# Designing a minibinder against a basic face of 5-formyltetrahydrofolate cyclo-ligase

Lysine and arginine make an awkward binding surface. Their charged tips are comfortable in water and costly to bury without a partner, while their long, flexible stems are largely nonpolar. That was the problem on 5-formyltetrahydrofolate cyclo-ligase from Pectinatus, where the site combined strongly basic helices with loops of mixed chemistry. All structures and binding effects described here were predicted, and none were measured.

Target sequence: MQNKKELRRMMLSSRRSLSSNERNIYSQSITANLINSNIYKEAAHIMAYAAMPDEVQTNMLLEKILADGKTLCIPYITDLKQGLMQAAIIKNINDLVIGTSNILTVSDNNKHYLAPEKLDLIIVPGVAFTPDKYRLGMGGGFYDRFLPQAFNAVYAGIFFSLQQVKTLPLDATDVPLDIIFTENHIWE

Starting binder, 92 residues: MLLSREEIEAALERIFERAEAAGSDSPEAIEAAIREAGAYLQEHARLIQVFESGDVWADVDRDGQLQVTYEDEDFYLVGYVEPTEAFLALAR

Predicted complex (target, then binder):
């Protein structure tokens, strides 16, 4: 694969080959694998994204985190050009609004951040992954810049199994994940 | 009205060229172009189509979900648009 841009286009096309029903079914399986894991059960402070339509869907996961009495943080973009974000605390799913880049997040007026080192578990999206737990993200570098600040957290990727690739073009700044959940396998 | 893939790709090119000509290194101009492209696709595209023009990638999936992606050296920006009833009726 010659470059990240070309691979993203291929993988987005592959991911969009799933129907909405298939995405929901696989996302439910991924969620079940995650919430039944010890890393989820032991986590008290979790950052998880609000899914875009073609990503692994997180609505059930976000609801479960709150129902379990855990602290839920949502990515909040603070600088789109530099690829910077913070972990914004949310206490009710109804507090999500459409923000920067049409992403569901907290409102600008009600944001309260959790210090990254307080996070126990971070749910990381992407467009492709390898068995040795590297990922190709959406291009902004947000997670690769954020994750090192959250040095106490487990970095858990959630992906559809079709997003697996053999190799990725890697930069020195790419941060590996600790574990990856798919609908049919867990890469530890 | 439904247009050809080539006509749609030419329109996408014009939309993003105007955004760039506005002196725009800013993500705001590109986000506006993404919204304009999404509206254009809702009027003119069929289901299960892919469009490519320079730094722009766009598609309509089998459910009518539209995605417009812009990626250059500095930015990766994506717009997702839920299908309207009018679009689904037109796109068949």
């Amino acid at each position: 694969m010659q470059n990240k841009k070309e691979l993203r286009r291929m993988m987005l096309s592959s991911r969009r080959s799933l129907s909405s029903n298939e995405r929901n079914i696989y996302s439910q399986s991924i969620t079940a694998n995650l919430i039944n894991s010890n890393i989820y059960k032991e986590a008290a402070h979790i950052m998880a994204y609000a899914a875009m339509p073609d990503e692994v869907q997180t609505n059930m996961l976000l609801e479960k985190i709150l129902a379990d009495g855990k602290t839920l943080c949502i990515p909040y973009i603070t600088d789109l050009k530099q690829g910077l974000m913070q972990a914004a605390i949310i206490k009710n799913i109804n507090d999500l609004v459409i923000g920067t880049s049409n992403i569901l997040t907290v409102s600008d007026n009600n944001k309260h951040y959790l210090a990254p080192e307080k996070l126990d578990l971070i749910i990381v999206p992407g467009v492709a992954f390898t068995p040795d737990k590297y990922r190709l993200g959406m291009g902004g570098g947000f997670y690769d810049r954020f994750l090192p600040q959250a040095f106490n957290a487990v970095y858990a990727g959630i992906f559809f199994s079709l997003q697996q690739v053999k190799t990725l073009p890697l930069d020195a700044t790419d941060v590996p994940l600790d574990i990856i959940f798919t609908e049919n396998h867990i890469w530890e | 009205m439904l247009l050809s893939r080539e006509e749609i790709e030419a329109a996408l090119e014009r939309i993003f060229e105007r955004a760039e000509a506005a002196g725009s290194d800013s993500p705001e101009a590109i986000e506006a172009a993404i919204r304009e492209a999404g509206a254009y696709l809702q009027e003119h595209a069929r289901l299960i189509q892919v469009f490519e023009s320079g730094d722009v990638w766009a598609d309509v999936d089998r459910d009518g979900q539209l995605q417009v992606t812009y990626e250059d050296e500095d930015f990766y920006l994506v717009g997702y648009v839920e299908p309207t009833e009018a679009f689904l009726a037109l796109a068949r």

In the starting model, the binder's E52, D55, D59, D61 and E71 formed salt bridges along the target's row of K5, R8, R9, R16 and R23. Binder W57 lay against target R9, while binder F75, Y76, L77 and Y80 met the neighbouring loops. Each step was made on, and compared with, the best design so far, called the baseline.

## Around target R16 and the neighbouring loops

Step 1, E31->Y + Q67->E + L77->Y, gave a predicted loss in affinity. In the baseline, binder E31 hydrogen-bonded to the backbone of target S101, Q67 rested on target R16, and L77 on target L80. The variant could not be placed reliably, so none of the mutations could be singled out.

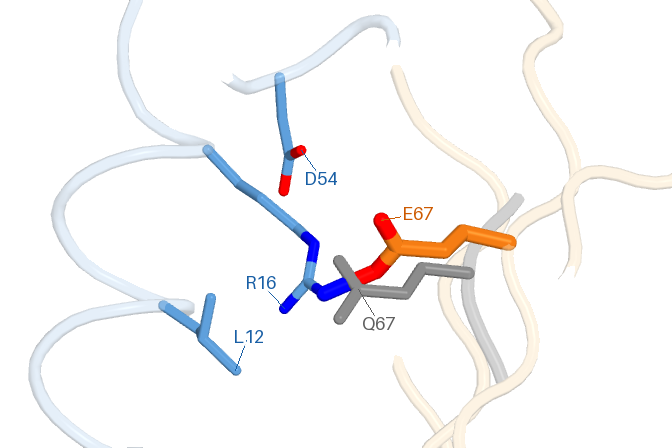
Binder Q67->E near target L12, R16 and D54, with the old side chain in gray, the new one in orange and target residues in blue. These views use one predicted model apiece and draw its polar contacts as dashes; only those that persist from model to model count as bonds in the text.

With P27->Q + Y76->F + Y80->I in step 2, affinity was expected to decrease. Binder P27 had touched target L80, Y76 had met target R8, M138 and G139, and Y80 had covered target M52, P53 and D54. No dependable complex emerged, though isoleucine could not have reproduced the side-chain hydrogen bond from Y80 to target D54.

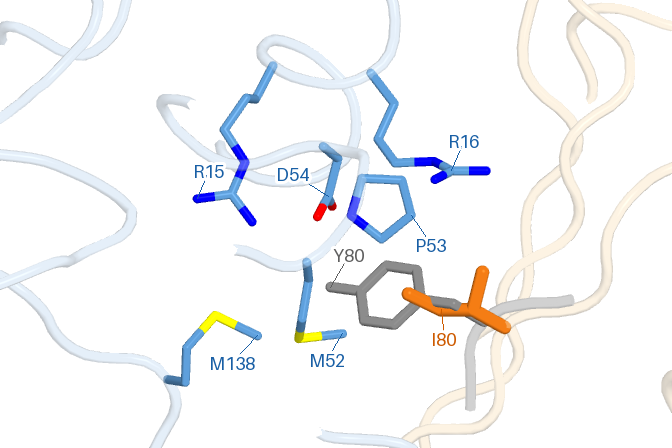
Binder Y80->I with target M52, P53, D54 and nearby residues.

The E31->D variant of step 3 was predicted to keep roughly the baseline's affinity. The shorter acid still reached the backbone of target S101, suggesting that either length served. Binder E71 also picked up packing against target R8, but the mutation was not kept.

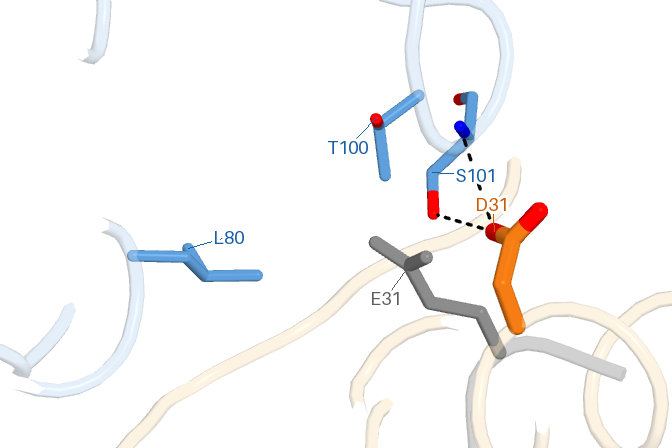
Binder E31->D beside target L80, T100 and S101.

Following Q67->F + F75->Y in step 4, the binder was predicted to bind more strongly. Its F67 retained the contact with target R16 and added D54, while its Y75 extended from target K81 to L80 as well. An aromatic face suits arginine, and the broader packing may have outweighed the loss of binder E31's hydrogen bond to target S101 and binder D61's packing and salt bridge with target R16. Both mutations entered the baseline, their separate contributions unknown.

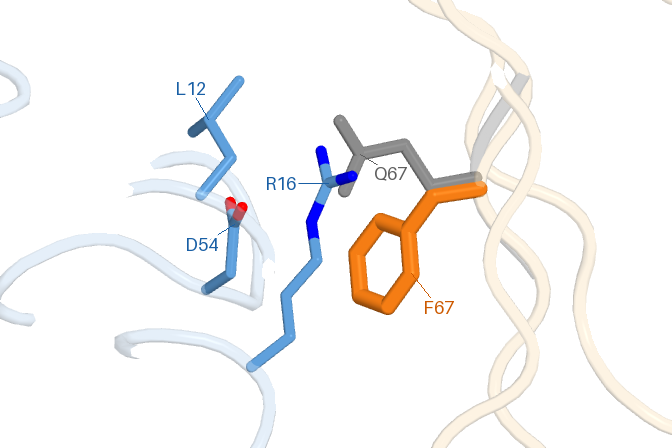
Binder Q67->F beside target L12, R16 and D54.

## Target K5, R8 and R9

Step 5, D55->A + E71->L + Y76->F, produced a large computed loss in affinity and no trustworthy pose. Binder D55 had paired with target K5, and binder E71 with target R8, so the variant probably left those charges uncompensated. It also removed the hydroxyl from binder Y76, next to target M138 and G139, which may have contributed.

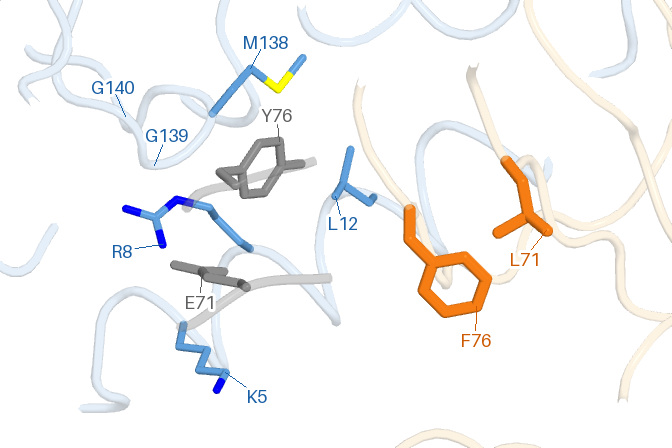
Binder Y76->F and E71->L, overlaid on the baseline pose, near target K5, R8, M138 and G139.

With W57->V + Y76->K in step 6, affinity was expected to fall sharply. Binder W57 had covered target R9 and L12, and Y76 had lain on target M138 and G139. The new arrangement was uncertain, but giving up both rings while bringing a positive charge to a basic surface was a plausible cause.

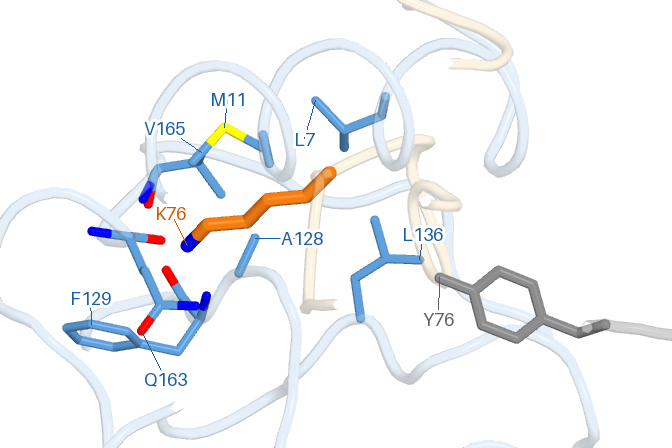
Binder Y76->K, with the variant overlaid on the baseline pose and target residues including L7, M11, F129 and L136.

The E71->R variant of step 7 was predicted to lose much of its affinity. Besides its salt bridge to target R8, binder E71 had packed against target K5 and made a backbone hydrogen bond to it. No convincing complex was found with arginine. This lone mutation tied the loss to position 71, most likely because attraction had turned into repulsion.

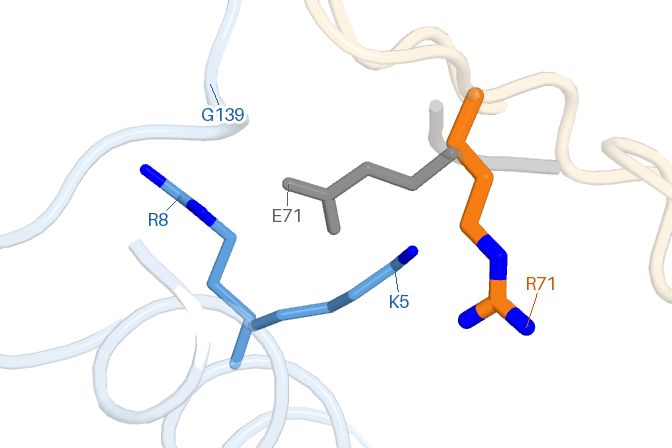
Binder E71->R beside target K5, R8 and G139.

## The binder's sheet and turn along target R9 to R23

Following T69->N + L77->Y + V78->I in step 8, modelled binding was far weaker, with no reliable pose. Binder T69 had only grazed target R16, V78 had brushed target R16, S101 and N102, and L77 had leaned on target L80. L77->Y had also appeared in step 1, making the bulkier ring a suspect, though it was never tested alone.

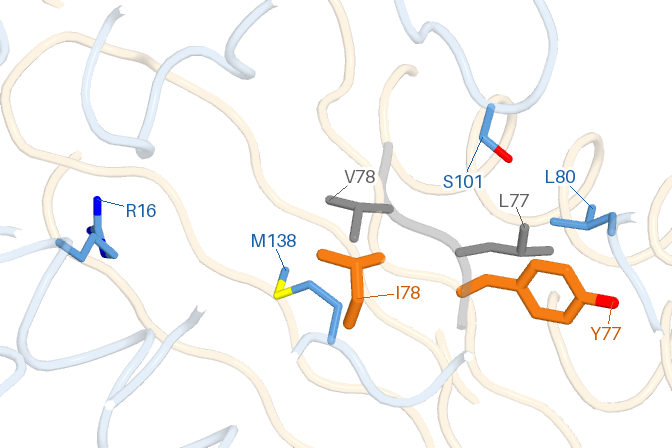
Binder V78->I and L77->Y among target R16, L80, S101 and M138.

Step 9, V50->T + W57->F + Q65->N, gave a predicted gain in affinity and became the baseline. Threonine resembles valine in shape but carries a hydroxyl, and binder T50 turned a marginal contact with target S13 into a hydrogen bond. Binder F57 still covered target R9 and L12, and N65 came just within reach of target S20 and R23, where Q65 had by then held no lasting contact.

Elsewhere, binder E31 regained its bond to target S101, D61 again packed against target R16, and F67 reached target P53. The benefit could have come from any of these adjustments.

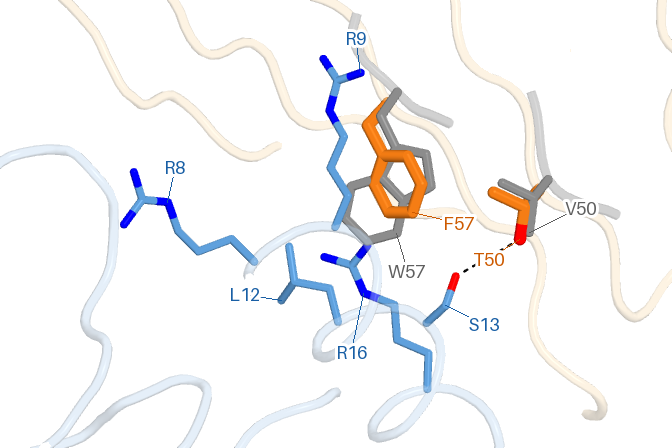
Binder W57->F and V50->T facing target R8, R9, L12, S13 and R16.

With R62->P in step 10, affinity was expected to increase, and the mutation was carried forward. The binder's arginine had rested on target S19, whereas proline settled against S17 and L18. Binder F57 added target S13 and T69 hydrogen-bonded to target R16, although D61 lost its packing there. Proline may have stiffened the turn, and removing a positive charge near so many arginines may also have helped.

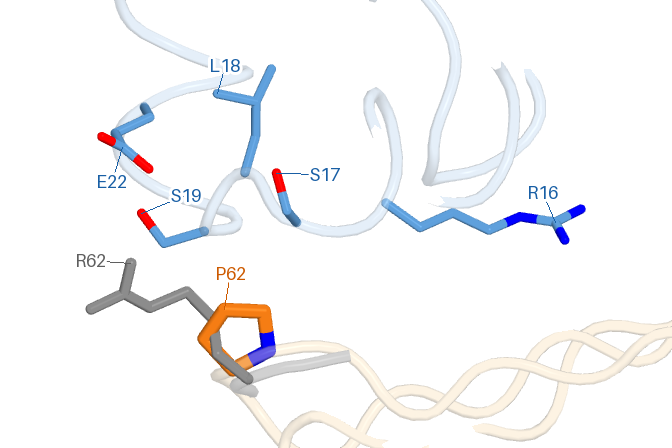
Binder R62->P beside target R16, S17, L18, S19 and E22.

The V56->L + F57->M + F67->Q variant of step 11 was predicted to lose a great deal of affinity. Binder V56 had merely skimmed target R9, but F57 had lain on target R9 and S13, and F67 on target R16, P53 and D54. Trading both flat rings for flexible chains seemed the likelier cause, though there was no credible pose to confirm it.

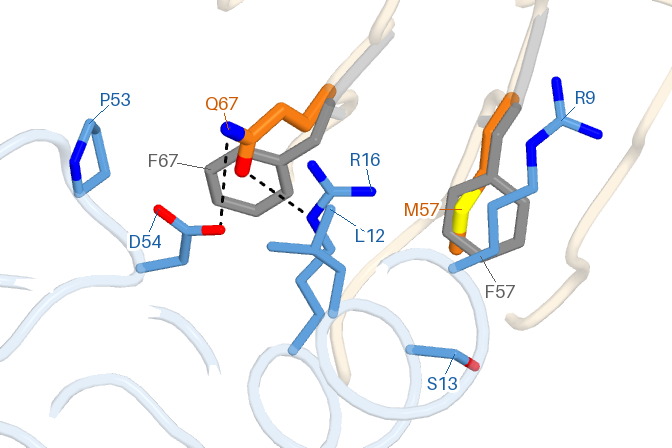
Binder F57->M and F67->Q with target R9, L12, S13, R16, P53 and D54.

Following D25->S + I48->Q + T69->N in step 12, the binder was predicted to bind more strongly, and all three mutations joined the baseline. The contacts did not explain why. Binder positions 25 and 48 had no persistent target contact before or after, and N69 simply preserved the hydrogen bond to target R16. T69->N had also been part of step 8, a reminder that a losing combination does not condemn each of its members.

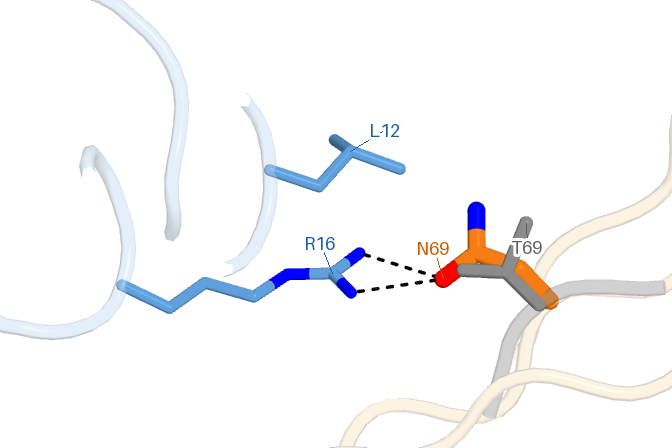
Binder T69->N near target L12 and R16.

Step 13, D63->N + F67->I, brought a large predicted loss in affinity. Binder D63 had touched target S19 and hydrogen-bonded to both the backbone and side chain of S20, while binder F67 had spanned target R16, P53 and D54. With the variant's position unresolved, a weaker neutral acceptor and the missing ring both remained possible explanations.

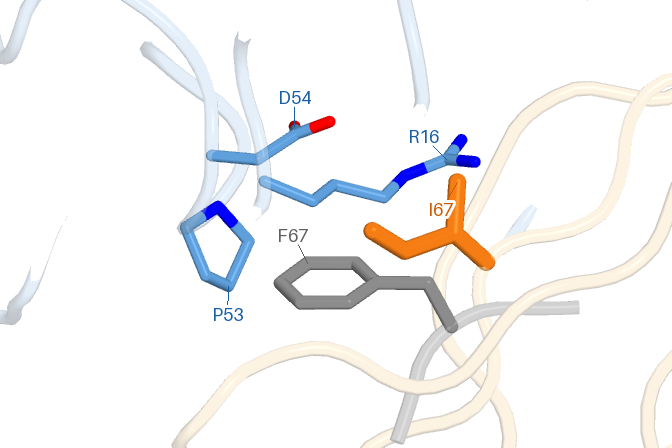
Binder F67->I beside target R16, P53 and D54.

## The binder's loops at target K5 and K81

With D55->G in step 14, affinity was expected to drop steeply. Binder D55 had made a salt bridge to target K5 and a backbone hydrogen bond to target R9, and glycine hardly reached either. Binder E71 also lost its backbone bond to target K5, and Y75 slipped off target L80. New packing of binder Y76 on target R8 and binder V78 on target M138 evidently did not compensate. The aspartate probably both paired a charge and held the loop in shape.

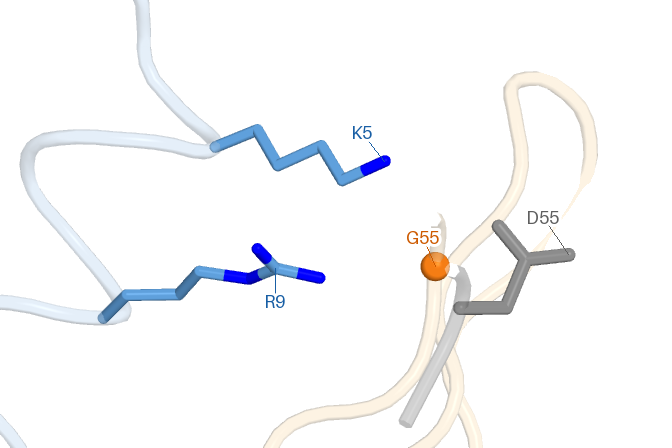
Binder D55->G beside target K5 and R9.

The D74->Y variant of step 15 was predicted to lose affinity heavily and could not be positioned with confidence. Binder D74 had packed against target K81 without a salt bridge, which by itself hardly explained so large an effect. Tyrosine may have crowded the loop or removed a helpful negative charge.

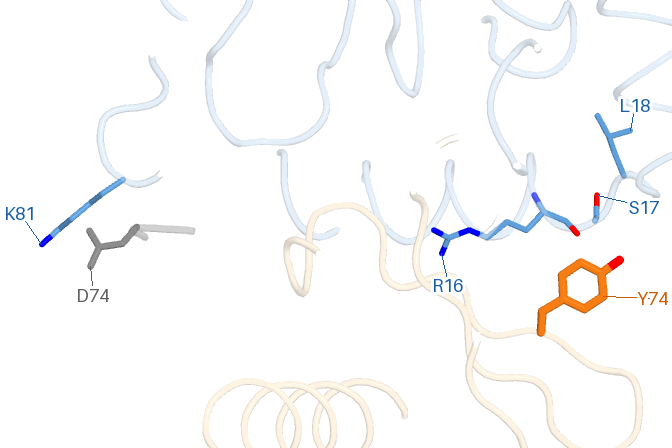
Binder D74->Y, overlaid on the baseline pose, with target R16, S17, L18 and K81.

## The centre of the binder's sheet

Following F67->D + Y76->I in step 16, computed binding was much weaker, and no clear pose remained. The binder gave up the ring lying on target R16, P53 and D54 and the ring on target M138 and G139. An acid might look suited to target R16, but position 67 also bordered target D54, which could have repelled it.

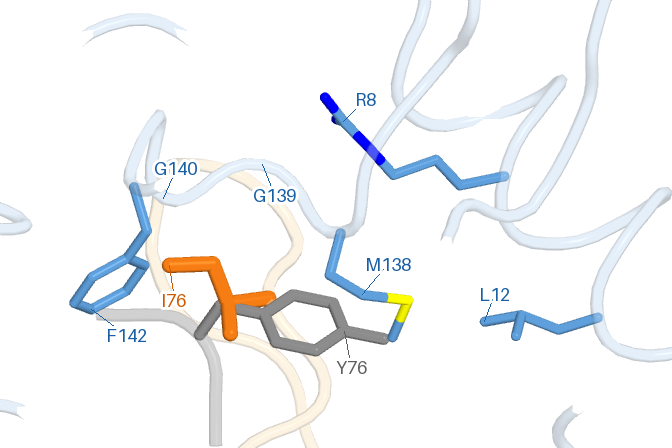
Binder Y76->I near target R8, L12, M138, G139, G140 and F142.

Step 17, E52->K + F67->N + N69->P, gave a severe predicted loss in affinity. It reversed the charge that had paired with target R9, removed the ring beside target R16, P53 and D54, and replaced a hydrogen-bonding partner of R16 with proline, which tends to disrupt strands. Any of these could have mattered, and no reliable complex was available to separate them.

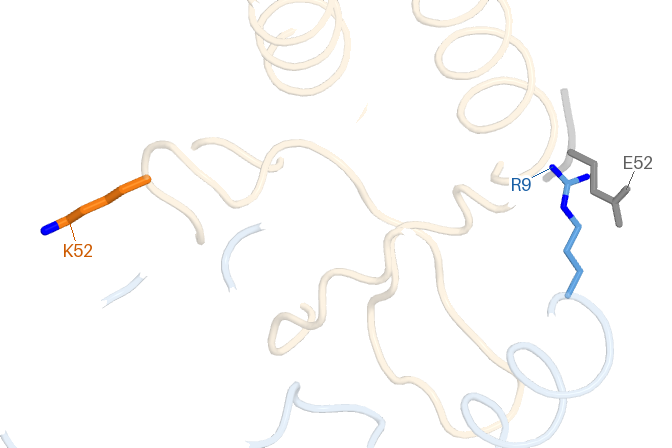
Binder E52->K, overlaid on the baseline pose, with target R9.

With F57->E + F67->Q in step 18, affinity was expected to decrease greatly. Binder F57 had covered target R9, L12 and S13, and F67 had bridged target R16 and the P53–D54 loop. The new contacts could not be established, but an extra acid near target R9 apparently did not make up for losing both rings.

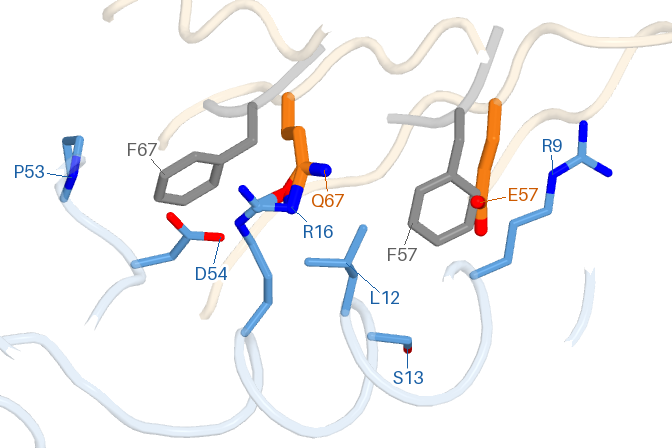
Binder F67->Q and F57->E facing target R9, L12, S13, R16, P53 and D54.

## What the target wanted from a binder

The best design was the baseline from step 12, carrying D25->S + I48->Q + V50->T + W57->F + R62->P + Q65->N + Q67->F + T69->N + F75->Y. It was predicted to bind far better than the start, with a confidently modelled interface.

Final binder: MLLSREEIEAALERIFERAEAAGSSSPEAIEAAIREAGAYLQEHARLQQTFESGDVFADVDPDGNLFVNYEDEDYYLVGYVEPTEAFLALAR

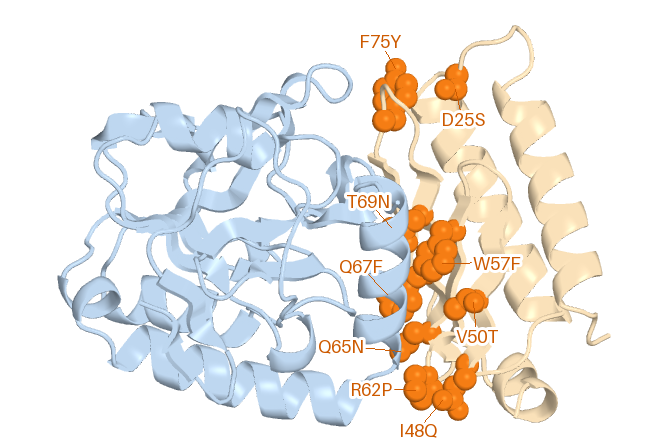
The final complex, with the target in pale blue, the binder in pale orange and side chains that differ from the start as orange spheres.

The predictions favored acids placed along the target's basic helices. The clearest evidence was for binder D55 against target K5 and binder E71 against target R8, since a lone mutation at either was very costly. Binder E52, D59 and D61 continued the pattern against target R9, R16 and R23, respectively.

Between the charges, the models favored aromatic packing: binder F57 on target R9, L12 and S13, binder F67 on target R16, P53 and D54, and binder Y76 on target M138 and G139. Every variant that removed one of these rings fared far worse, although always alongside other mutations. At the edges, the preferred design had proline at binder position 62, which helped on its own, hydrogen bonds from binder T50 when it was introduced, D63 and N69 to target S13, S20 and R16, and binder D74, Y75 and L77 around target L80 and K81.

The predictions argued against a positive charge at binder position 71, glycine at 55 and tyrosine at 74. Less directly, they also disfavored tyrosine at 77 and non-aromatic replacements for the central rings, even acidic ones that matched the target's overall charge preference.